The target is a PfkB family carbohydrate kinase from Streptomyces.

Target sequence: MSAPLLVVGDALLDCDLEGEVARLAPDAPVPVVHDAHRRTRPGGAALAALLAARSGHPVTFVTALGEDPASAELRRLLDGEMDLVPLPLRGTLARKTRVRGGGQNLLRLDEGDGRAAGPSRAAREAVARATTILVSDYGRGTAEALRAPRRSGPARPPRVGPAPSR

Starting minibinder sequence: GRRVFYVKYVAEPNDDDDSDTDTATIYQIDDRGRPRRLARARYDDADEDVVEDFNRLALRFAPGLATPSDINDRRFRR

The two are predicted to dock like this:
């Protein structure tokens, strides 16, 4: 049995809202999506974690999750797939919804202002034990929450976990 | 030693790139915290296949199953 891959990163929910477009609204030139069906899947760093887990790697996934409905849905989608190690989330989990009609993207709705709000003891221990780490950075602060304070180079990818000398 | 791979997704239009293009970059981070670029891709929101395939590439680099010279996909560059 191989050592777990540690994935650290910003999760989001990917959603498709797909239906049929038969006509425009009578009082505005906008499409009406009929019989819409919602499909939800792990996105962002959660996609990387799920792909690794589904390829047979033991995975530990460190990501910020809150108590909002989007966080609850992501927990459900990942349940049984990996060792999930949450960080506190300020705000609500990011959700990216594509509204599709007749097989075409009609618009994208981006929701959720969530950012990682700090480390957790379990996450720091997972980083300390890991031999292989994949950081998946979507700009919501998970990697920063586990990093030692920065000295310089804000345009560079940050280090993951404790810096050797910092 | 530890092996650290960092994948950065830039969702903003118009930093120094064409206005409708997102970028994803895979780095390996050395023991001193220095990044070395392994692969980069450009994609838009409608191109889900690019994002999933780029994640699969990153997952091959992380356990050592791929190197930059193994990149055959025209959507991905060193």
């Amino acid at each position: 049995m191989s050592a777990p891959l540690l994935v650290v990163g910003d999760a989001l929910l990917d959603c498709d809202l797909e239906g049929e477009v038969a006509r425009l609204a009578p009082d505005a030139p906008v499409p009406v999506v009929h019989d819409a069906h919602r499909r939800t899947r792990p996105g962002g760093a959660a996609l990387a974690a799920l792909l690794a887990a589904r390829s047979g790697h033991p995975v530990t996934f460190v990501t910020a999750l809150g108590e909002d409905p989007a966080s609850a849905e992501l927990r459900r989608l990942l349940d049984g797939e990996m060792d999930l190690v949450p960080l506190p989330l300020r705000g609500t989990l990011a959700r990216k919804t594509r509204v599709r009609g007749g097989g075409q993207n009609l618009l994208r709705l981006d929701e959720g202002d969530g950012r990682a709000a700090g480390p957790s003891r379990a996450a720091r221990e997972a980083v300390a034990r890991a031999t292989t780490i994949l950081v998946s950075d979507y700009g919501r602060g998970t990697a920063e929450a586990l990093r030692a304070p920065r000295r310089s180079g804000p345009a560079r990818p940050p280090r993951v976990g404790p810096a050797p000398s910092r | 030693g530890r092996r650290v791979f960092y994948v950065k997704y830039v969702a903003e239009p118009n930093d120094d790139d064409d206005s409708d293009t997102d970028t994803a970059t895979i780095y390996q981070i050395d023991d001193r915290g220095r990044p070395r670029r392994l692969a980069r891709a450009r994609y838009d929101d409608a191109d889900e296949d690019v994002v999933e395939d780029f994640n699969r590439l990153a997952l091959r680099f992380a356990p050592g199953l791929a190197t930059p010279s193994d990149i055959n996909d025209r959507r991905f560059r060193r």

All structures and outcomes here come from computational prediction, and none has been measured.

The mutant D45I+R56D ranks worse than the starting design. Binder D45, in a loop, forms salt bridges with target R98 and R108, whereas isoleucine only rests against R108. In the binder's first helix, R56 lies against target L51, a contact that aspartate does not maintain. The binder also shifts. Lost charge pairing is a plausible cause, but the two substitutions cannot be judged separately.

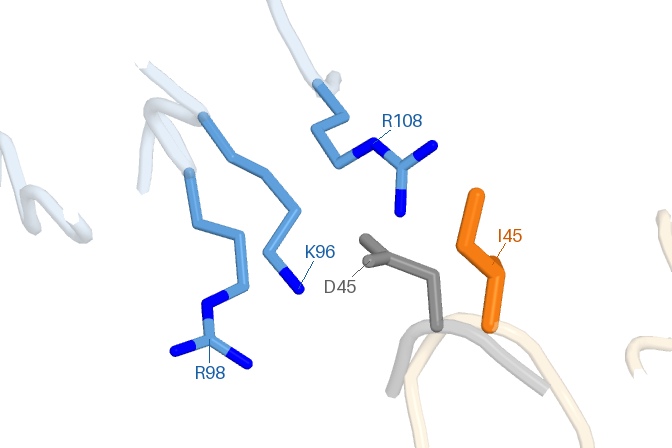
Binder D45I beside target K96, R98 and R108, with the old side chain in gray, the new one in orange and target residues in blue. Dashes in these pictures mark polar contacts in a single prediction; the text follows the consensus of the predictions, so the two can differ.

With V4F+L59S, predicted affinity decreases sharply. In the starting design, V4 on the binder's first strand sits against target I133, and helix residue L59 covers target L51 and A52. The mutant cannot be placed reliably on the target, so its contacts are unknown. Crowding by phenylalanine and loss of nonpolar surface with serine are both possible.

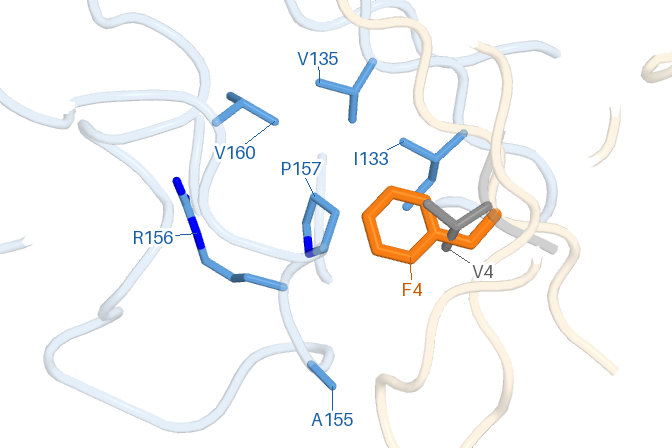
Binder V4F with nearby target residues, including I133, V135 and P157.

Y9A is predicted to be severely damaging. Binder Y9, on the first strand, makes a backbone hydrogen bond with target D137 and leans on Y138. Alanine retains both contacts, but the binder moves and its D45 no longer packs against target R108. A methyl group probably offers Y138 too little surface to replace a ring.

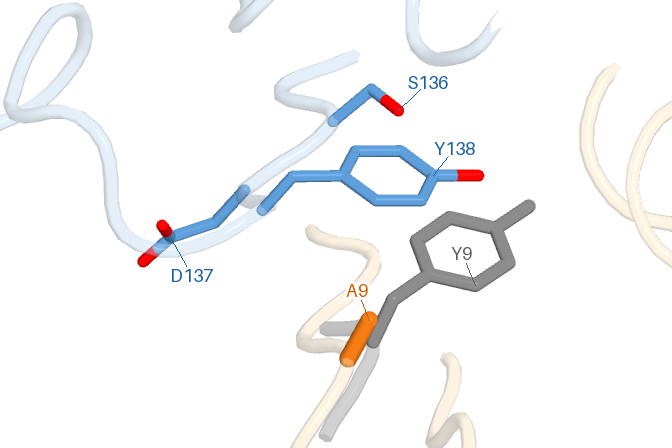
Binder Y9A beside target S136, D137 and Y138.

Y9L also ranks far worse than the starting design. Leucine keeps the same two contacts, yet elsewhere binder K8 loses its salt bridge to target D137 and binder N55 leaves target A48, while a few other contacts form. Together with the alanine result, this suggests that position 9 needs something aliphatic side chains lack, perhaps a flat ring or a polar group.

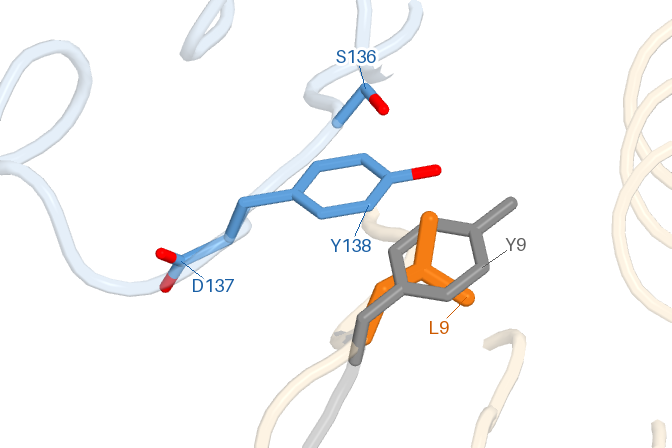
Binder Y9L with target S136, D137 and Y138.

V7K+D45Q is much less likely to bind, by the model. Lysine preserves the backbone pairing of binder V7 with target V135 and D137, and adds contacts with S136 and Y138. Glutamine at binder position 45 gives up the salt bridges to target R98 and R108 and finds no stable partner, and the binder shifts. Removing this acid again accompanies a loss, although a long, charged side chain within the paired strand could also be costly.

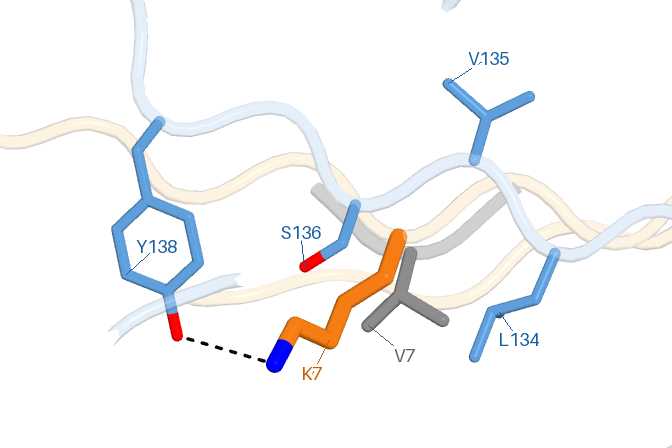
Binder V7K among target L134, V135, S136 and Y138.

D22V increases predicted affinity, and this mutant becomes the current lead. Neither aspartate nor valine at this site on the binder's second strand makes a lasting target contact. The binder repositions, bringing its P63 against target H57 and losing some packing at target P157 and R108. The contacts do not explain the gain; valine's preference for strands may help by supporting the binder's fold.

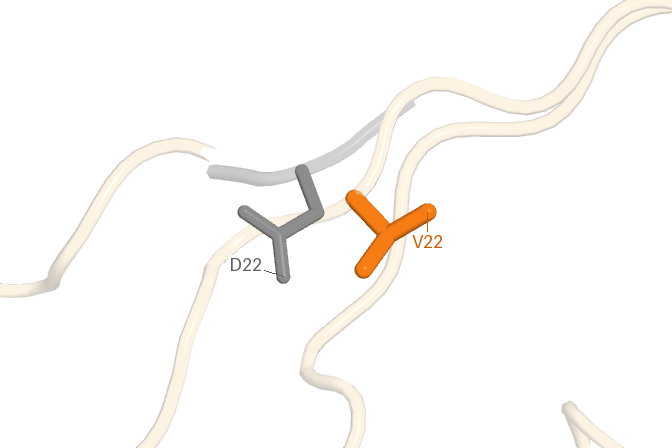
Binder D22V, with no target residue close enough to be drawn.

Added to this lead, S19Y leaves predicted affinity essentially unchanged and is not kept. The binder's loop serine only grazes target R98 and R108, and tyrosine is just as marginal beside N105 and R108, so the larger side chain appears to gain little useful surface.

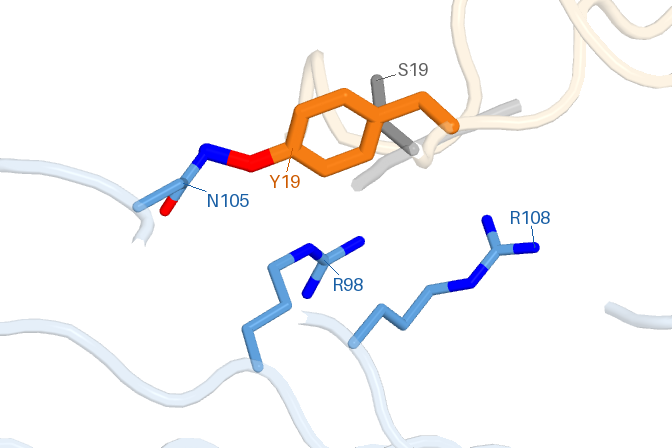
Binder S19Y near target R98, N105 and R108.

P63F ranks better and joins D22V in the current lead. Proline in the binder's first helix touches only target H57, while phenylalanine also reaches A3 and L5. Binder N55 gains a contact with target L47. The benefit could come from the wider packing or from removing a proline, which restricts the backbone and cannot donate a helical hydrogen bond.

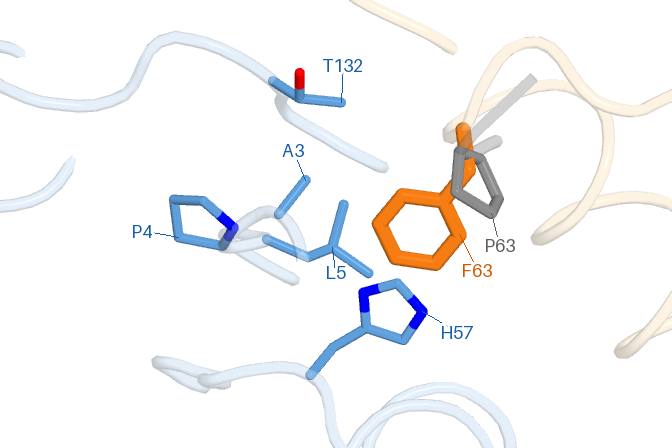
Binder P63F with target A3, P4, L5, H57 and T132.

F63S is predicted to be tolerated, ranking level with the current lead, which keeps F63. Serine trades the packing against target A3, L5 and H57 for a hydrogen bond to H57, and binder R3 and F5 pick up contacts with target T132. Since a small polar residue does about as well, the earlier gain may owe more to losing proline than to adding a ring.

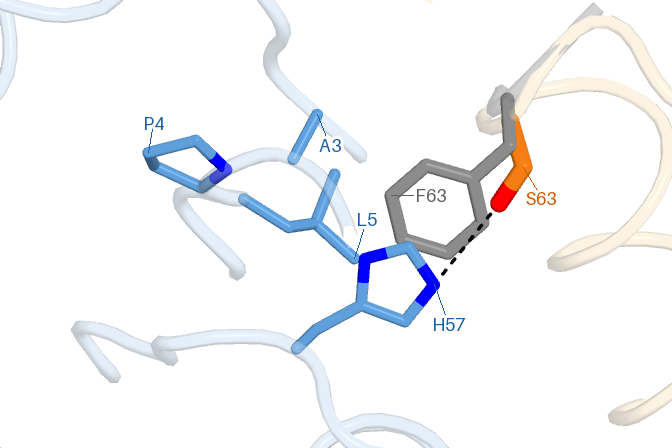
Binder F63S beside target A3, P4, L5 and H57.

R2I+V51F makes no clear difference to predicted affinity and is not carried forward. Isoleucine loses the hydrogen bonds from binder loop residue R2 to the backbone of target V127, A128 and A130, and lies against T131 and I133. In the binder's helix, V51 hardly reaches target L47, whereas phenylalanine meets both L47 and Y138. Neighboring binder residues E52 and N55 lose their packing, so gains and losses may cancel.

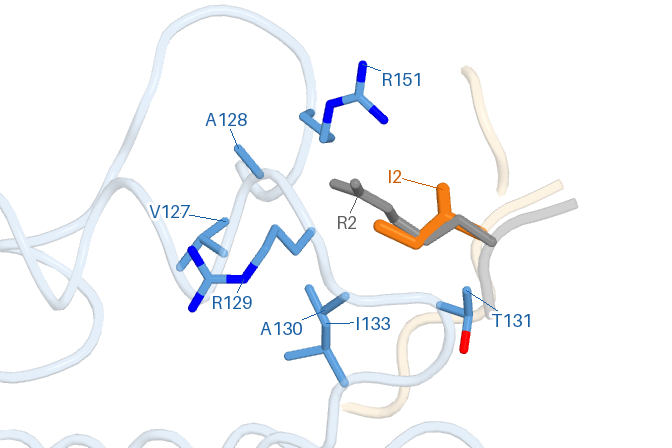
Binder R2I with target residues including V127, A128, A130, T131 and I133.

L59M is about as likely to bind as the current lead, by the model, and leucine stays. Methionine keeps the contact with target A52 but exchanges L51 for S55 as the binder shifts. This face of the target helix seems to accept either nonpolar side chain.

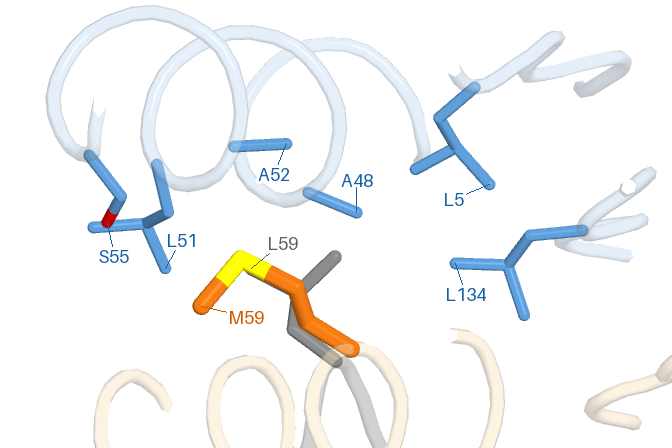
Binder L59M with target residues including L51, A52 and S55.

R2Y+Y6M likewise ranks about the same and is not adopted. Tyrosine at binder position 2 behaves like isoleucine, touching target T131 and I133 without arginine's hydrogen bonds. On the first strand, binder Y6 contacts target V135, D137 and A143 and hydrogen bonds to D137; methionine retains only V135. The salt bridge from binder K8 also disappears. The contacts do not show why these losses cost so little.

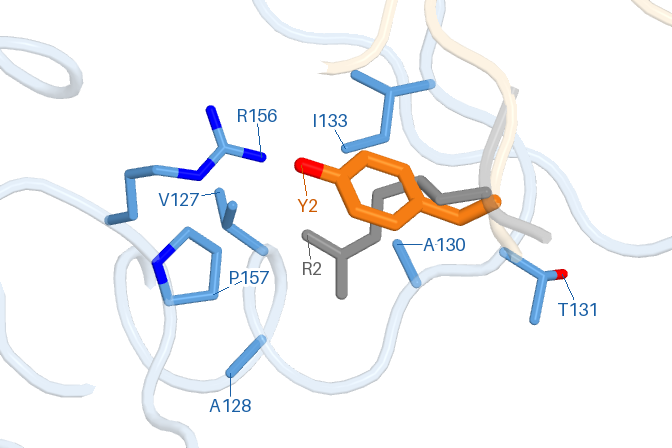
Binder R2Y near target residues including V127, A130, T131 and I133.

Predicted affinity increases with F5I+D17G, and both substitutions enter the current lead. Isoleucine maintains the backbone pairing of binder F5 with target I133 and V135 and adds packing against L134. Binder loop position 17 has no persistent target contact before or after. Elsewhere, binder Y9 gains target S136 and binder F63 gains target T132, while binder R2 loses some hydrogen bonds. A beta-branched residue may fit the paired strand better, and glycine may relax the loop, but neither is tested alone.

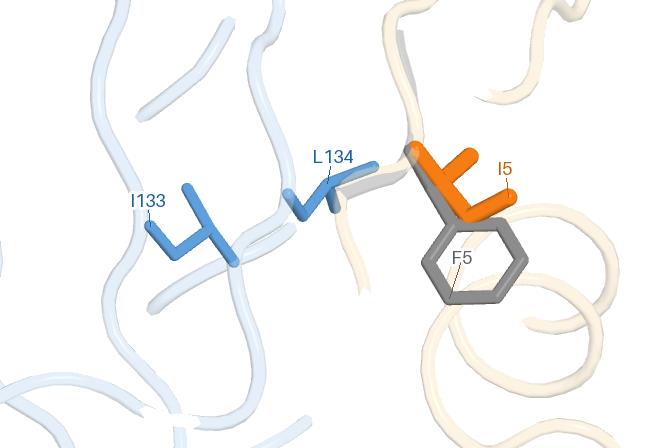
Binder F5I beside target I133 and L134.

Y6W is predicted to be neutral, so tyrosine is retained. In the current lead, binder Y6 contacts target V135, D137, A143 and the loop from V160 to P162. Tryptophan keeps V135, D137 and P162 and still hydrogen bonds to D137, which may be enough to make it an equivalent.

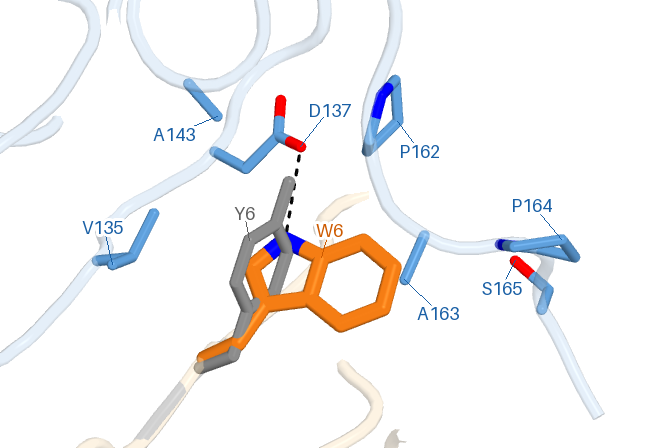
Binder Y6W with target residues including V135, D137, A143 and P162.

D18Y+L59G ranks alongside the current lead without replacing it. Binder loop residue D18 touches target N105, while tyrosine adds hydrogen bonds with N105 and, through the backbone, R108, and reaches L107. Glycine removes the packing of binder L59 against target L51 and A52, although binder A58 now meets target L134. The loop may compensate for the helix, or L59 may be dispensable, which would point to V4F as the damaging part of V4F+L59S.

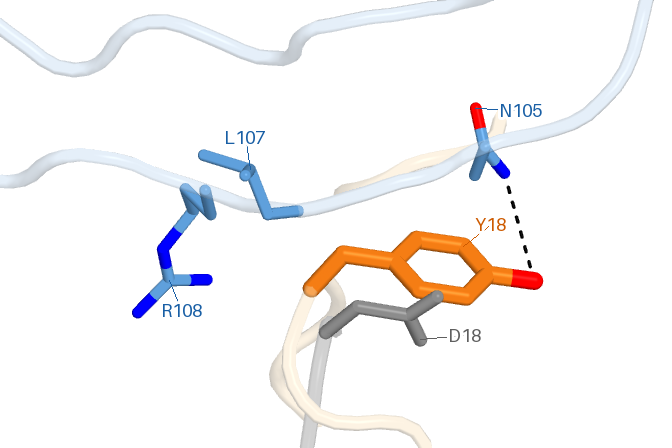
Binder D18Y beside target N105, L107 and R108.

Y9H leaves predicted affinity about where it was and is not kept. Like binder Y9, histidine pairs with the backbone of target D137 and lies against Y138, and it also hydrogen bonds to S136 and Y138. Its contrast with alanine and leucine suggests a preference for a flat ring with a polar group, though those mutants were made from the starting design.

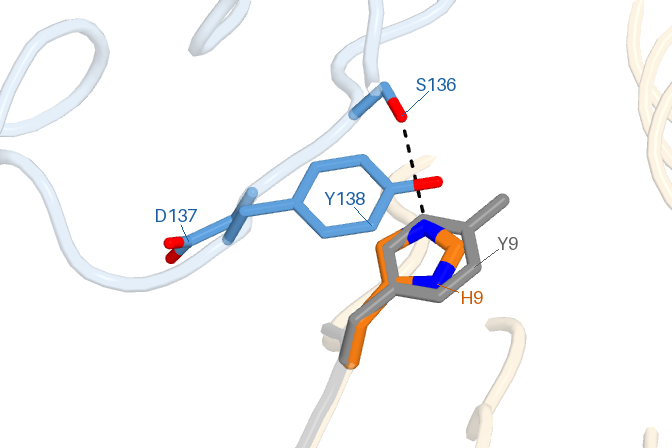
Binder Y9H with target S136, D137 and Y138.

The best design overall carries F5I+D17G+D22V+P63F. It ranks far better than the starting design, and its interface is predicted with confidence.

Final sequence: GRRVIYVKYVAEPNDDGDSDTVTATIYQIDDRGRPRRLARARYDDADEDVVEDFNRLALRFAFGLATPSDINDRRFRR

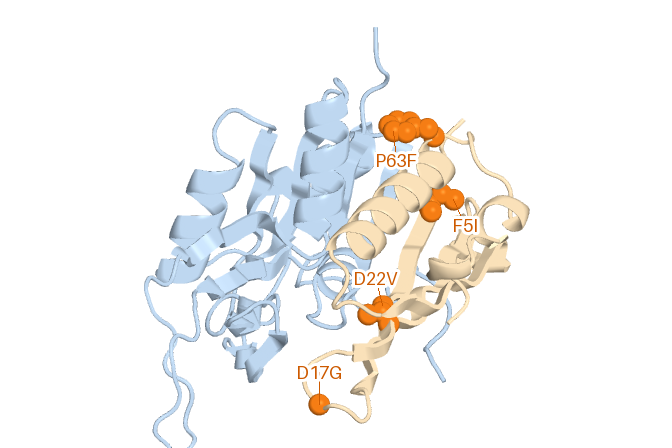
The whole final complex, with the target in pale blue, the binder in pale orange and side chains that differ from the start as orange spheres.

The predictions favor a binder whose first strand pairs, through the backbone of positions 3, 5, 7 and 9, with target T131, I133, V135 and D137. The preferred strand has beta-branched nonpolar residues at 4, 5 and 7, and tyrosine or histidine at 9 against target Y138. Binder positions 2 and 6 accept several large side chains. Beyond the strand, binder D45 and E48 offer acids to target K96, R98, R39 and R41, while the binder's helix covers target L47, L51 and A52, with some latitude at position 59. Phenylalanine or serine is favored over proline at binder position 63, and valine over aspartate at 22, away from direct contact.

The predictions argue most clearly against alanine or leucine at binder position 9. Removing the acid at 45, or introducing phenylalanine at 4 or lysine at 7, also looks unfavorable, although each was seen only alongside a second substitution.